# A minibinder interface on the bacterial protein Cytotoxic

The surface that the binder covers is made of short stretches of strand and their neighboring loops, where aromatic rings lie among lysines and arginines. It belongs to a bacterial protein designated Cytotoxic, of which the sequence here may be a single domain. All structures and effects on binding described below are computer predictions, not laboratory measurements.

Target sequence: MGENLPGTPKPKPCFLDEQDKFGVRGGKQIWLSNDRARYFTWDSLHGEIEVFNKRGWHLGSLDAETGQYIKQPVKGRKINV

The starting design is a helical minibinder of 94 residues: GSEEEEEELELLLLELLALLLEANNSANSILAIAAAIITIFVDDEGDEEDDKIIKMLLDVLAEEDFEENIEKTKEKIKKIVEIIKEKKKKKKKS

In silico complex, binder last:
Amino acid sequence: MGENLPGTPKPKPCFLDEQDKFGVRGGKQIWLSNDRARYFTWDSLHGEIEVFNKRGWHLGSLDAETGQYIKQPVKGRKINV
Amino acid sequence: GSEEEEEELELLLLELLALLLEANNSANSILAIAAAIITIFVDDEGDEEDDKIIKMLLDVLAEEDFEENIEKTKEKIKKIVEIIKEKKKKKKKS
Repeated sequence: MGENLPGTPKPKPCFLDEQDKFGVRGGKQIWLSNDRARYFTWDSLHGEIEVFNKRGWHLGSLDAETGQYIKQPVKGRKINV
Repeated sequence: GSEEEEEELELLLLELLALLLEANNSANSILAIAAAIITIFVDDEGDEEDDKIIKMLLDVLAEEDFEENIEKTKEKIKKIVEIIKEKKKKKKKS
């Protein structure tokens, strides 16, 4: 059993390192921004950060190192928070 | 009072974000500005009308041709920003 599960590991440094761990939902760790306005998840398939608003609505994807927006939101994508 | 000052600051911030939107033509900058609008103006006390307005903005951002029609996208976002501004003015009066 390798430490490498399928998927891209988080980089070092990672934008998520500065965010608060919030909890686990559906087997996925959720992070919360320090101002509590946004939720994040790790997209191990693409090596990116998914970002959601307080309602759990998808705002797009962020670059894992810089936290800059790099992808459009996906219509209807949500998390349950 | 301080509530009036906070409301004025929120409207000022919304105006500044709208000006930043006008000044930017890159898709990623527009996404960041629109996401800031959504993040800042989602209210914990928000009602279903606020949710509908934010969903309208998200739908614009999710359009497949977003990057190919930047000016059209900016115009749609500006119209939604005006709706948000009018809602905030009405909320002040109630």

Helix 2 of the binder lies along the target's Tyr69 and Leu59, the loop after it meets Lys54 and Arg55, and helix 3 covers Trp57 and Pro73. Each mutant is made from, and compared with, the baseline, meaning the best design up to that point.

## Helices 2 and 3 and the loop between them

The mutant L31Q+G46Q is predicted to be severely damaging. The binder's Leu31, in helix 2, rests against the target's Gln72, while Gly46 in the loop only grazes Arg55. With both changed, no reliable bound arrangement emerges. Glutamine may be a poor substitute for a nonpolar contact, or the loop may need glycine's flexibility, but the pair cannot separate these explanations.

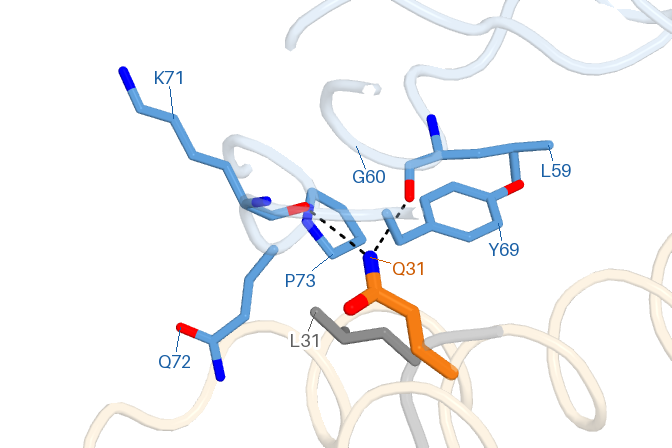
The L31Q swap near target Tyr69, Gln72 and Pro73, with the old side chain in gray, the new one in orange and target residues in blue. Dashes in these pictures mark polar contacts in a single prediction; some don't hold up in repeat predictions, and the text doesn't count them.

A32Y+D43E is computed to be unfavorable. In helix 2, tyrosine turns Ala32's marginal contact with the target's Tyr69 into real packing, while loop residue 43 stays at the fringe of Arg55. The binder's Ala62 also gains a backbone hydrogen bond to Gln72. These added contacts do not explain the decline.

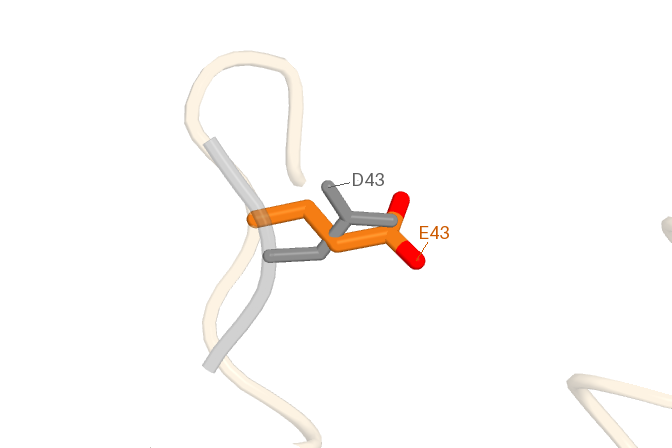
The D43E swap, with no target residue close enough to be drawn.

L12E+I54M is predicted to be tolerated, with essentially no change. Position 12, in helix 1, has no persistent target contact as either residue. In helix 3, methionine keeps Ile54's contact with the target's Trp57 and also reaches Arg55, but the binder's Asp51 loses its packing against Trp57. Gain and loss may cancel, and the starting design remains the baseline.

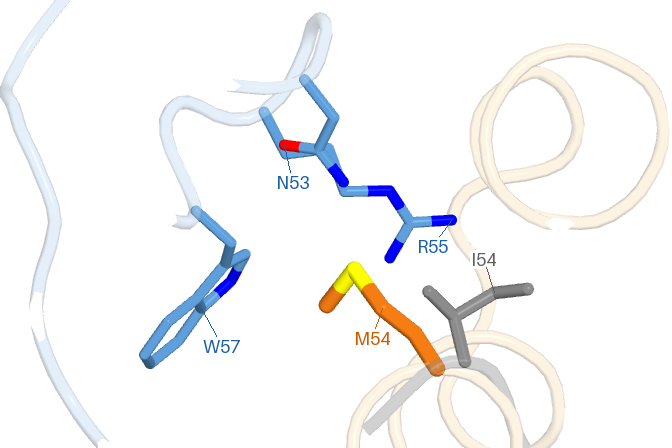
The I54M swap beside target Asn53, Arg55 and Trp57.

## The end of helix 2 and the Asn53–Arg55 segment

T39S+V42D+E64K is computed to be favorable and becomes the baseline. The binder's Val42, in the loop, simply leans on the target's Arg55. Aspartate forms a salt bridge with that arginine and hydrogen bonds to Asn53 and the Lys54 backbone, a natural match for a positive patch rich in hydrogen-bond donors. Ser39 in helix 2 remains peripheral, loop position 64 stays clear of the target, and the binder's Ile38 loses contact with Leu59. Asp42 is the likeliest source of the gain, although it is not tested alone.

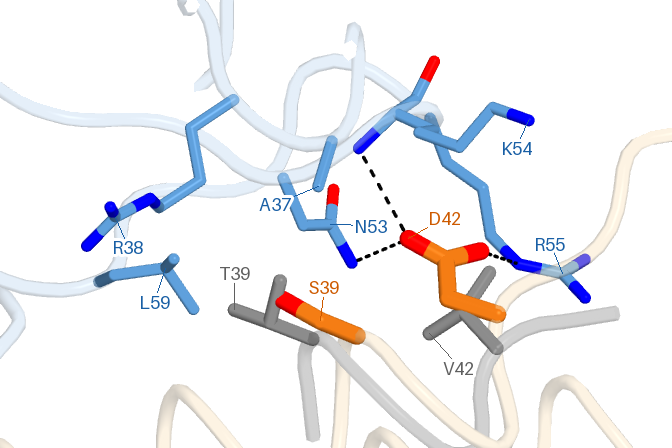
The V42D and T39S swaps among target Ala37, Arg38, Asn53, Lys54, Arg55 and Leu59.

For N28E+D42T+D51W, the computed effect is strongly unfavorable, and the binder has no dependable placement. In the baseline, Asn28 of helix 2 lies against the target's Tyr69 and hydrogen bonds to its backbone. Asp42 and helix 3's Asp51 both pair with Arg55, and Asp51 also touches Trp57. Removing both acids from the arginine is a plausible cause, though the change at Asn28 may contribute.

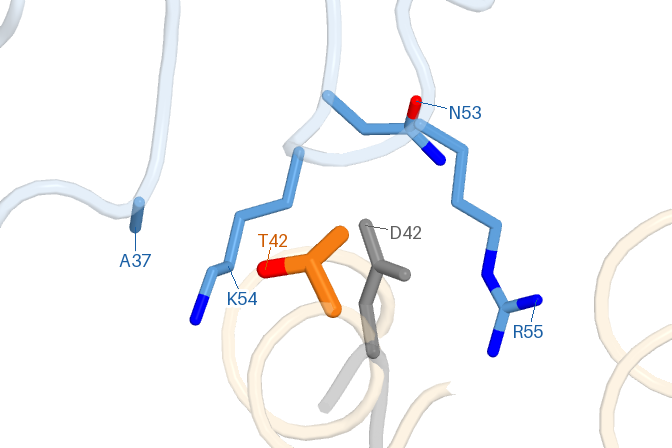
The D42T swap, laid onto the earlier design's pose, near target Asn53, Lys54 and Arg55.

D42Y+A62E is predicted to be highly damaging, again leaving the complex unresolved. Tyrosine cannot reproduce Asp42's salt bridge to the target's Arg55. In helix 3, glutamate puts a long, charged side chain where Ala62 sits against the target's Pro73. Either swap could be responsible.

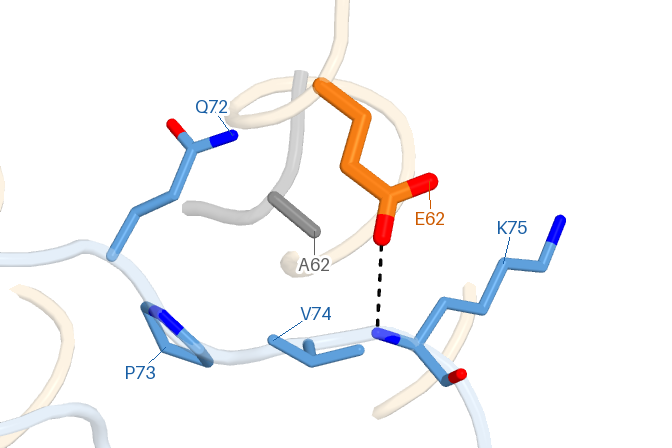
The A62E swap beside target Gln72, Pro73, Val74 and Lys75.

The single swap F41I is predicted to be advantageous and joins the baseline. Neither phenylalanine nor isoleucine at this helix 2 position holds a lasting contact with the target, so direct contacts do not account for the gain. The smaller side chain may help the end of the helix settle, just ahead of Asp42.

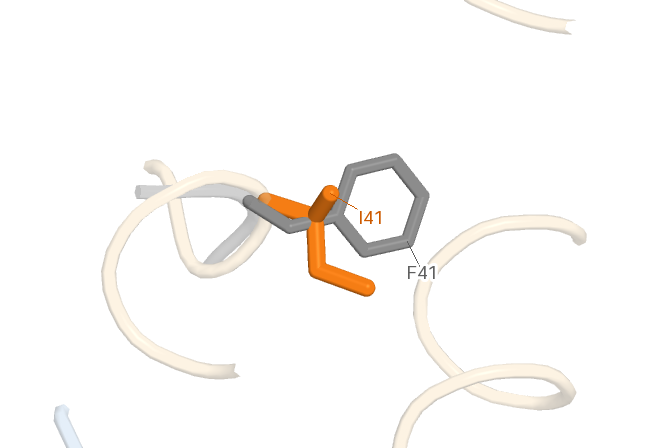
The F41I swap, with no target residue near enough to appear.

## The helical faces over Trp57, Tyr69 and Pro73

G46A+I54L+F66R is computed to be very unfavorable. The binder's Ile54 fits against the target's Arg55 and Trp57, whereas leucine, branched differently, only brushes Asn53 and Trp57. Loop residue 66 trades phenylalanine's packing against Gln72 for an arginine hydrogen bond, and residue 46 still just skims Arg55. The binder's Ala62 gains a backbone hydrogen bond to Gln72, but Ala32 loses Tyr69 and Asp51 loses Trp57. The new polar bonds apparently cannot repay the lost packing.

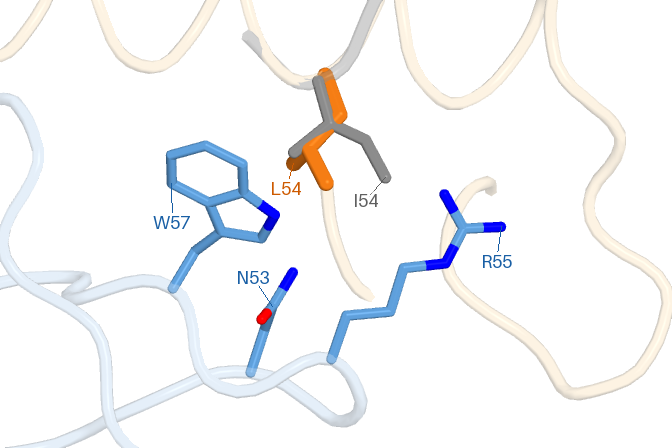
The I54L swap next to target Asn53, Arg55 and Trp57.

With A32I+L58F+A62R, the prediction is severely damaging, and no trustworthy complex forms. The binder's Ala32 had lain against the target's Tyr69, Leu58 of helix 3 against Trp57 and Pro73, and Ala62 against Pro73. Every swap adds bulk at an existing contact, so crowding is a reasonable inference.

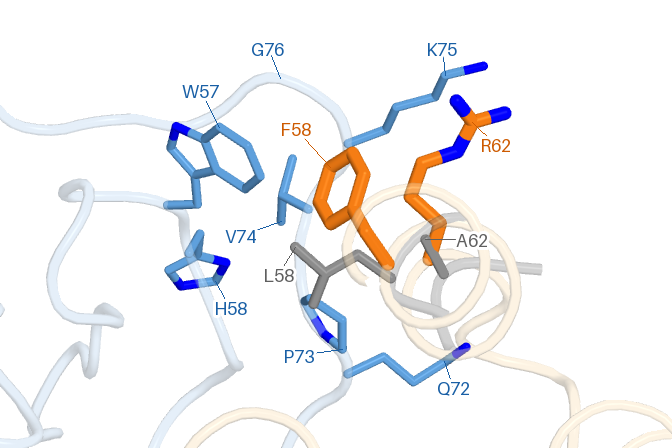
The A62R and L58F swaps, laid onto the earlier design's pose, near target Trp57, Pro73 and Lys75.

N28D+A62K is also computed to be strongly unfavorable, with the binder's position left uncertain. Aspartate has the shape of Asn28 but lacks the amide donor that may bond to the target's Tyr69 backbone. Lysine replaces Ala62 against Pro73. Long side chains of either charge at position 62 have now accompanied large declines, which suggests limited room, although each came with other swaps.

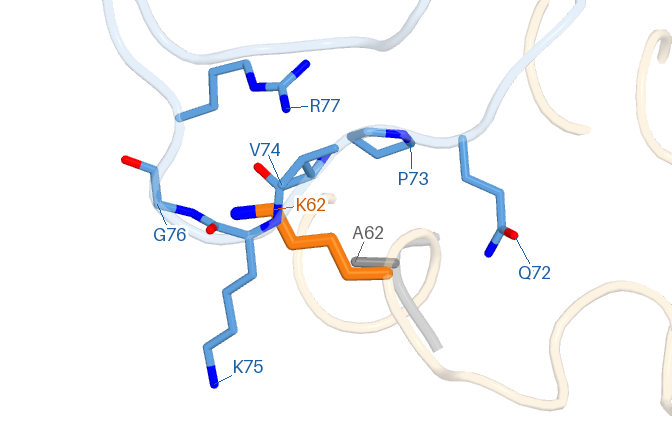
The A62K swap, laid onto the earlier design's pose, near target Gln72, Pro73, Lys75 and Arg77.

A35V+K55L is predicted to be very damaging. The binder's Ala35, in helix 2, sits against the target's Tyr69 and makes a backbone hydrogen bond with Arg38. Valine keeps Tyr69 and reaches Leu59, but that hydrogen bond disappears, as does the contact between the binder's Leu31 and Gln72. In helix 3, leucine lies on Trp57 as the binder's Lys55 did. The losses suggest that valine nudges helix 2 out of place, though K55L may share the blame.

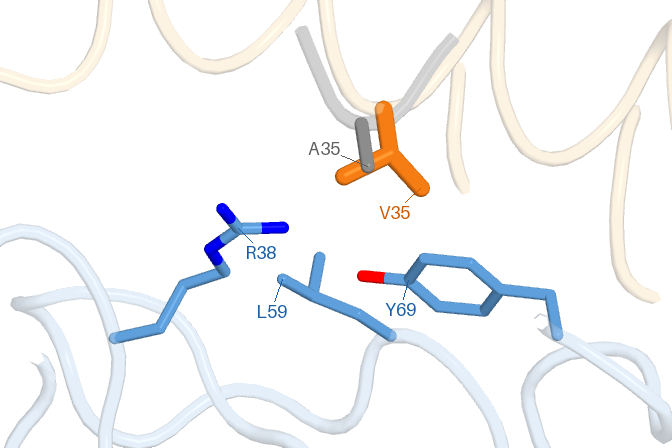
The A35V swap among target Arg38, Leu59 and Tyr69.

On its own, L58I is computed to be neutral. Isoleucine preserves this helix 3 position's contacts with the target's Trp57 and Pro73 and adds Leu59. The hydrophobic site seems to accept either isomer, and the baseline keeps leucine.

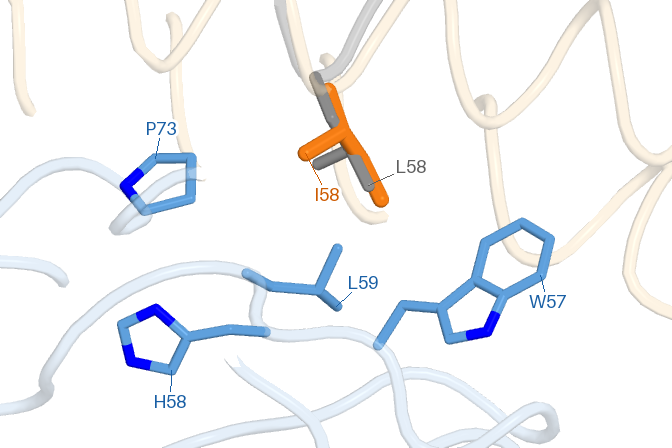
The L58I swap facing target Trp57, His58, Leu59 and Pro73.

## Around the target's Arg38 and Arg55

S39Q+D43W is predicted to be heavily damaging. Residue 39 remains at the margin of the target's Arg38, while tryptophan in the loop gives up Asp43's backbone hydrogen bond to Arg55 and finds no stable contact. Farther away, the binder's Asn28 no longer packs with Tyr69, and Asp51 and Ile54 both lose Trp57. Such scattered losses suggest that the whole binder shifts.

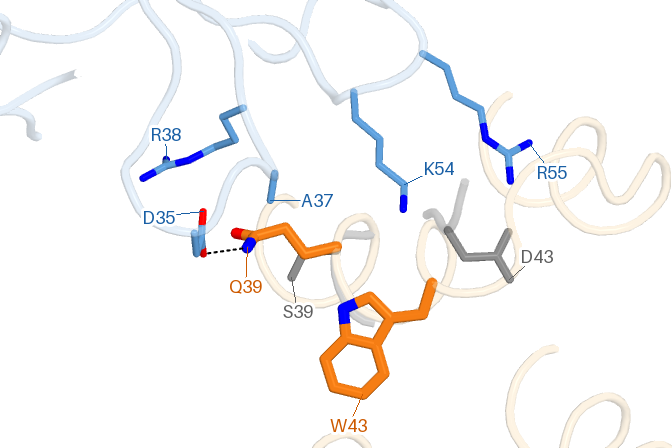
The D43W and S39Q swaps near target Ala37, Arg38, Lys54 and Arg55.

A35Y alone is computed to be strongly unfavorable. Tyrosine contacts the target's Leu59 and Tyr69 and hydrogen bonds to the Leu59 backbone, and the binder's Ala62 gains a backbone bond to Gln72. However, Ala35's backbone bond with Arg38 is gone, and the binder's Asn28 and Leu31 both lose their hold on Tyr69. As with valine, a larger residue seems to gain local contacts by displacing the rest of helix 2.

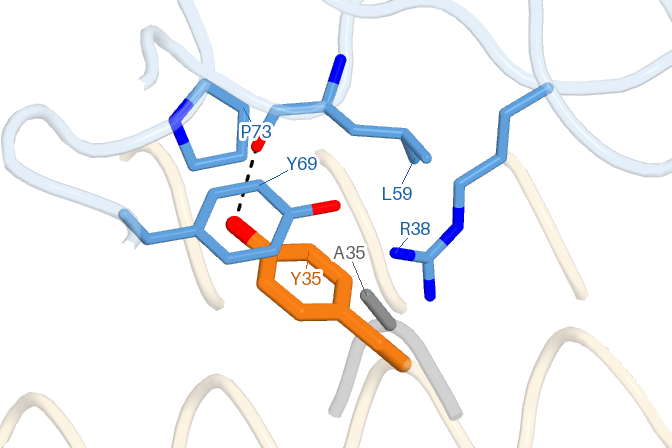
The A35Y swap among target Arg38, Leu59, Tyr69 and Pro73.

The predicted effect of D42L+L61P is severely damaging, with no credible docking. Leucine cannot supply Asp42's hydrogen bonds to the target's Asn53 and Lys54 or its salt bridge to Arg55. The binder's Leu61 lies against Pro73 and bonds to Gln72 through its backbone, and proline there could distort helix 3. Both are plausible causes.

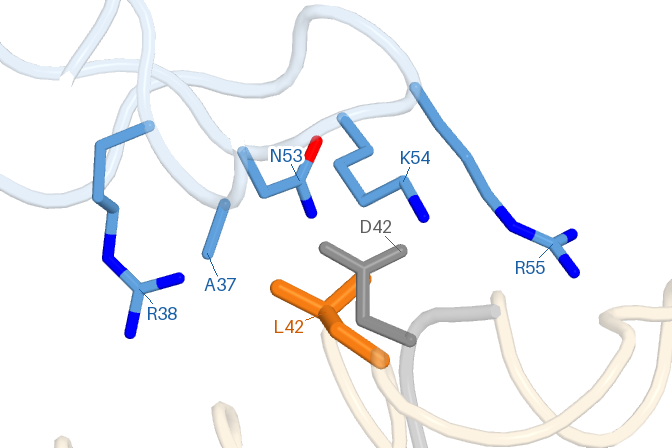
The D42L swap beside target Asn53, Lys54 and Arg55.

A36D+L58I is computed to be favorable, and both swaps enter the baseline. Ala36 in helix 2 hardly reaches the target's Arg38, but aspartate forms a salt bridge with it. Ile58 again spans Trp57, Leu59 and Pro73. The binder's Ile38 gains contact with Asn53, while Asp42 loses its hydrogen bond to that residue. Because L58I alone is neutral on the same baseline, the gain most likely comes from Asp36 and its charge pairing.

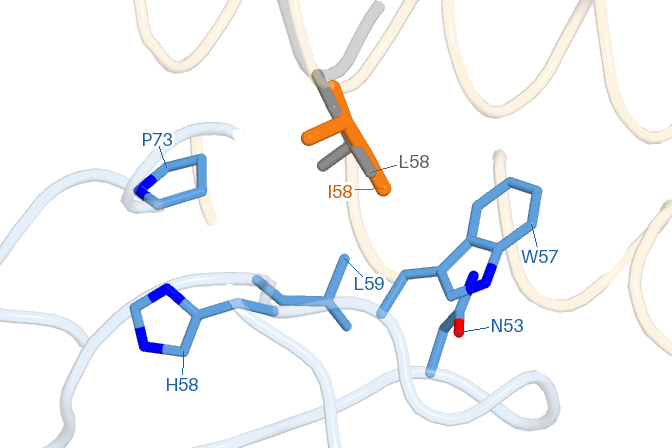
The L58I swap with target Asn53, Trp57, His58, Leu59 and Pro73.

## The assembled interface

The best design overall carries A36D+T39S+F41I+V42D+L58I+E64K. It is predicted to be far more favorable than the start, and its interface is modelled with confidence.

Final sequence: GSEEEEEELELLLLELLALLLEANNSANSILAIAADIISIIDDDEGDEEDDKIIKMLIDVLAEKDFEENIEKTKEKIKKIVEIIKEKKKKKKKS

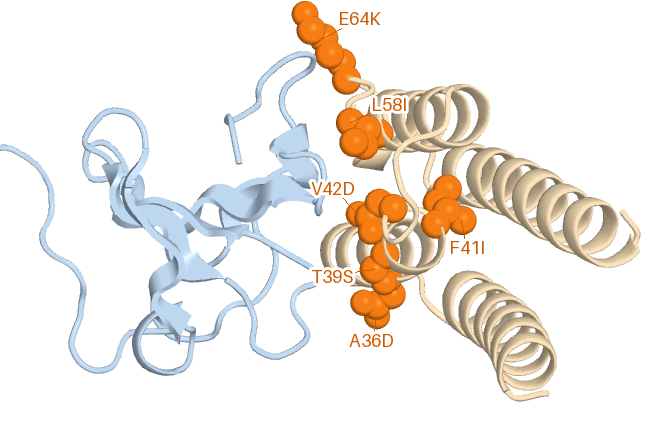
The whole final complex, with the target in pale blue, the binder in pale orange and side chains that differ from the start as orange spheres.

The predictions favor acidic side chains facing the target's basic loops. The binder's Asp36 pairs with Arg38 and Asp51 with Arg55, while Asp42, in the final model, bonds to the Lys54 backbone and lies against Lys54 and Arg55. Just before it, isoleucine is preferred to phenylalanine at position 41.

Over the target's Trp57 and Pro73, the predictions favor medium-sized aliphatic residues on helix 3: isoleucine or perhaps methionine at 54, isoleucine or leucine at 58, and leucine at 61. Around Tyr69 and Gln72, the favored design keeps Asn28 for its hydrogen bond and Leu31 and Phe66 for packing.

The clearest thing to avoid is bulk at binder position 35. Alanine also looks safest at 32 and 62, as do aspartate at 42 and 43 and glycine at 46, although that evidence comes from combined swaps. On this surface, a new contact appears to be worth little if it costs the helices their close fit against Tyr69 and Trp57.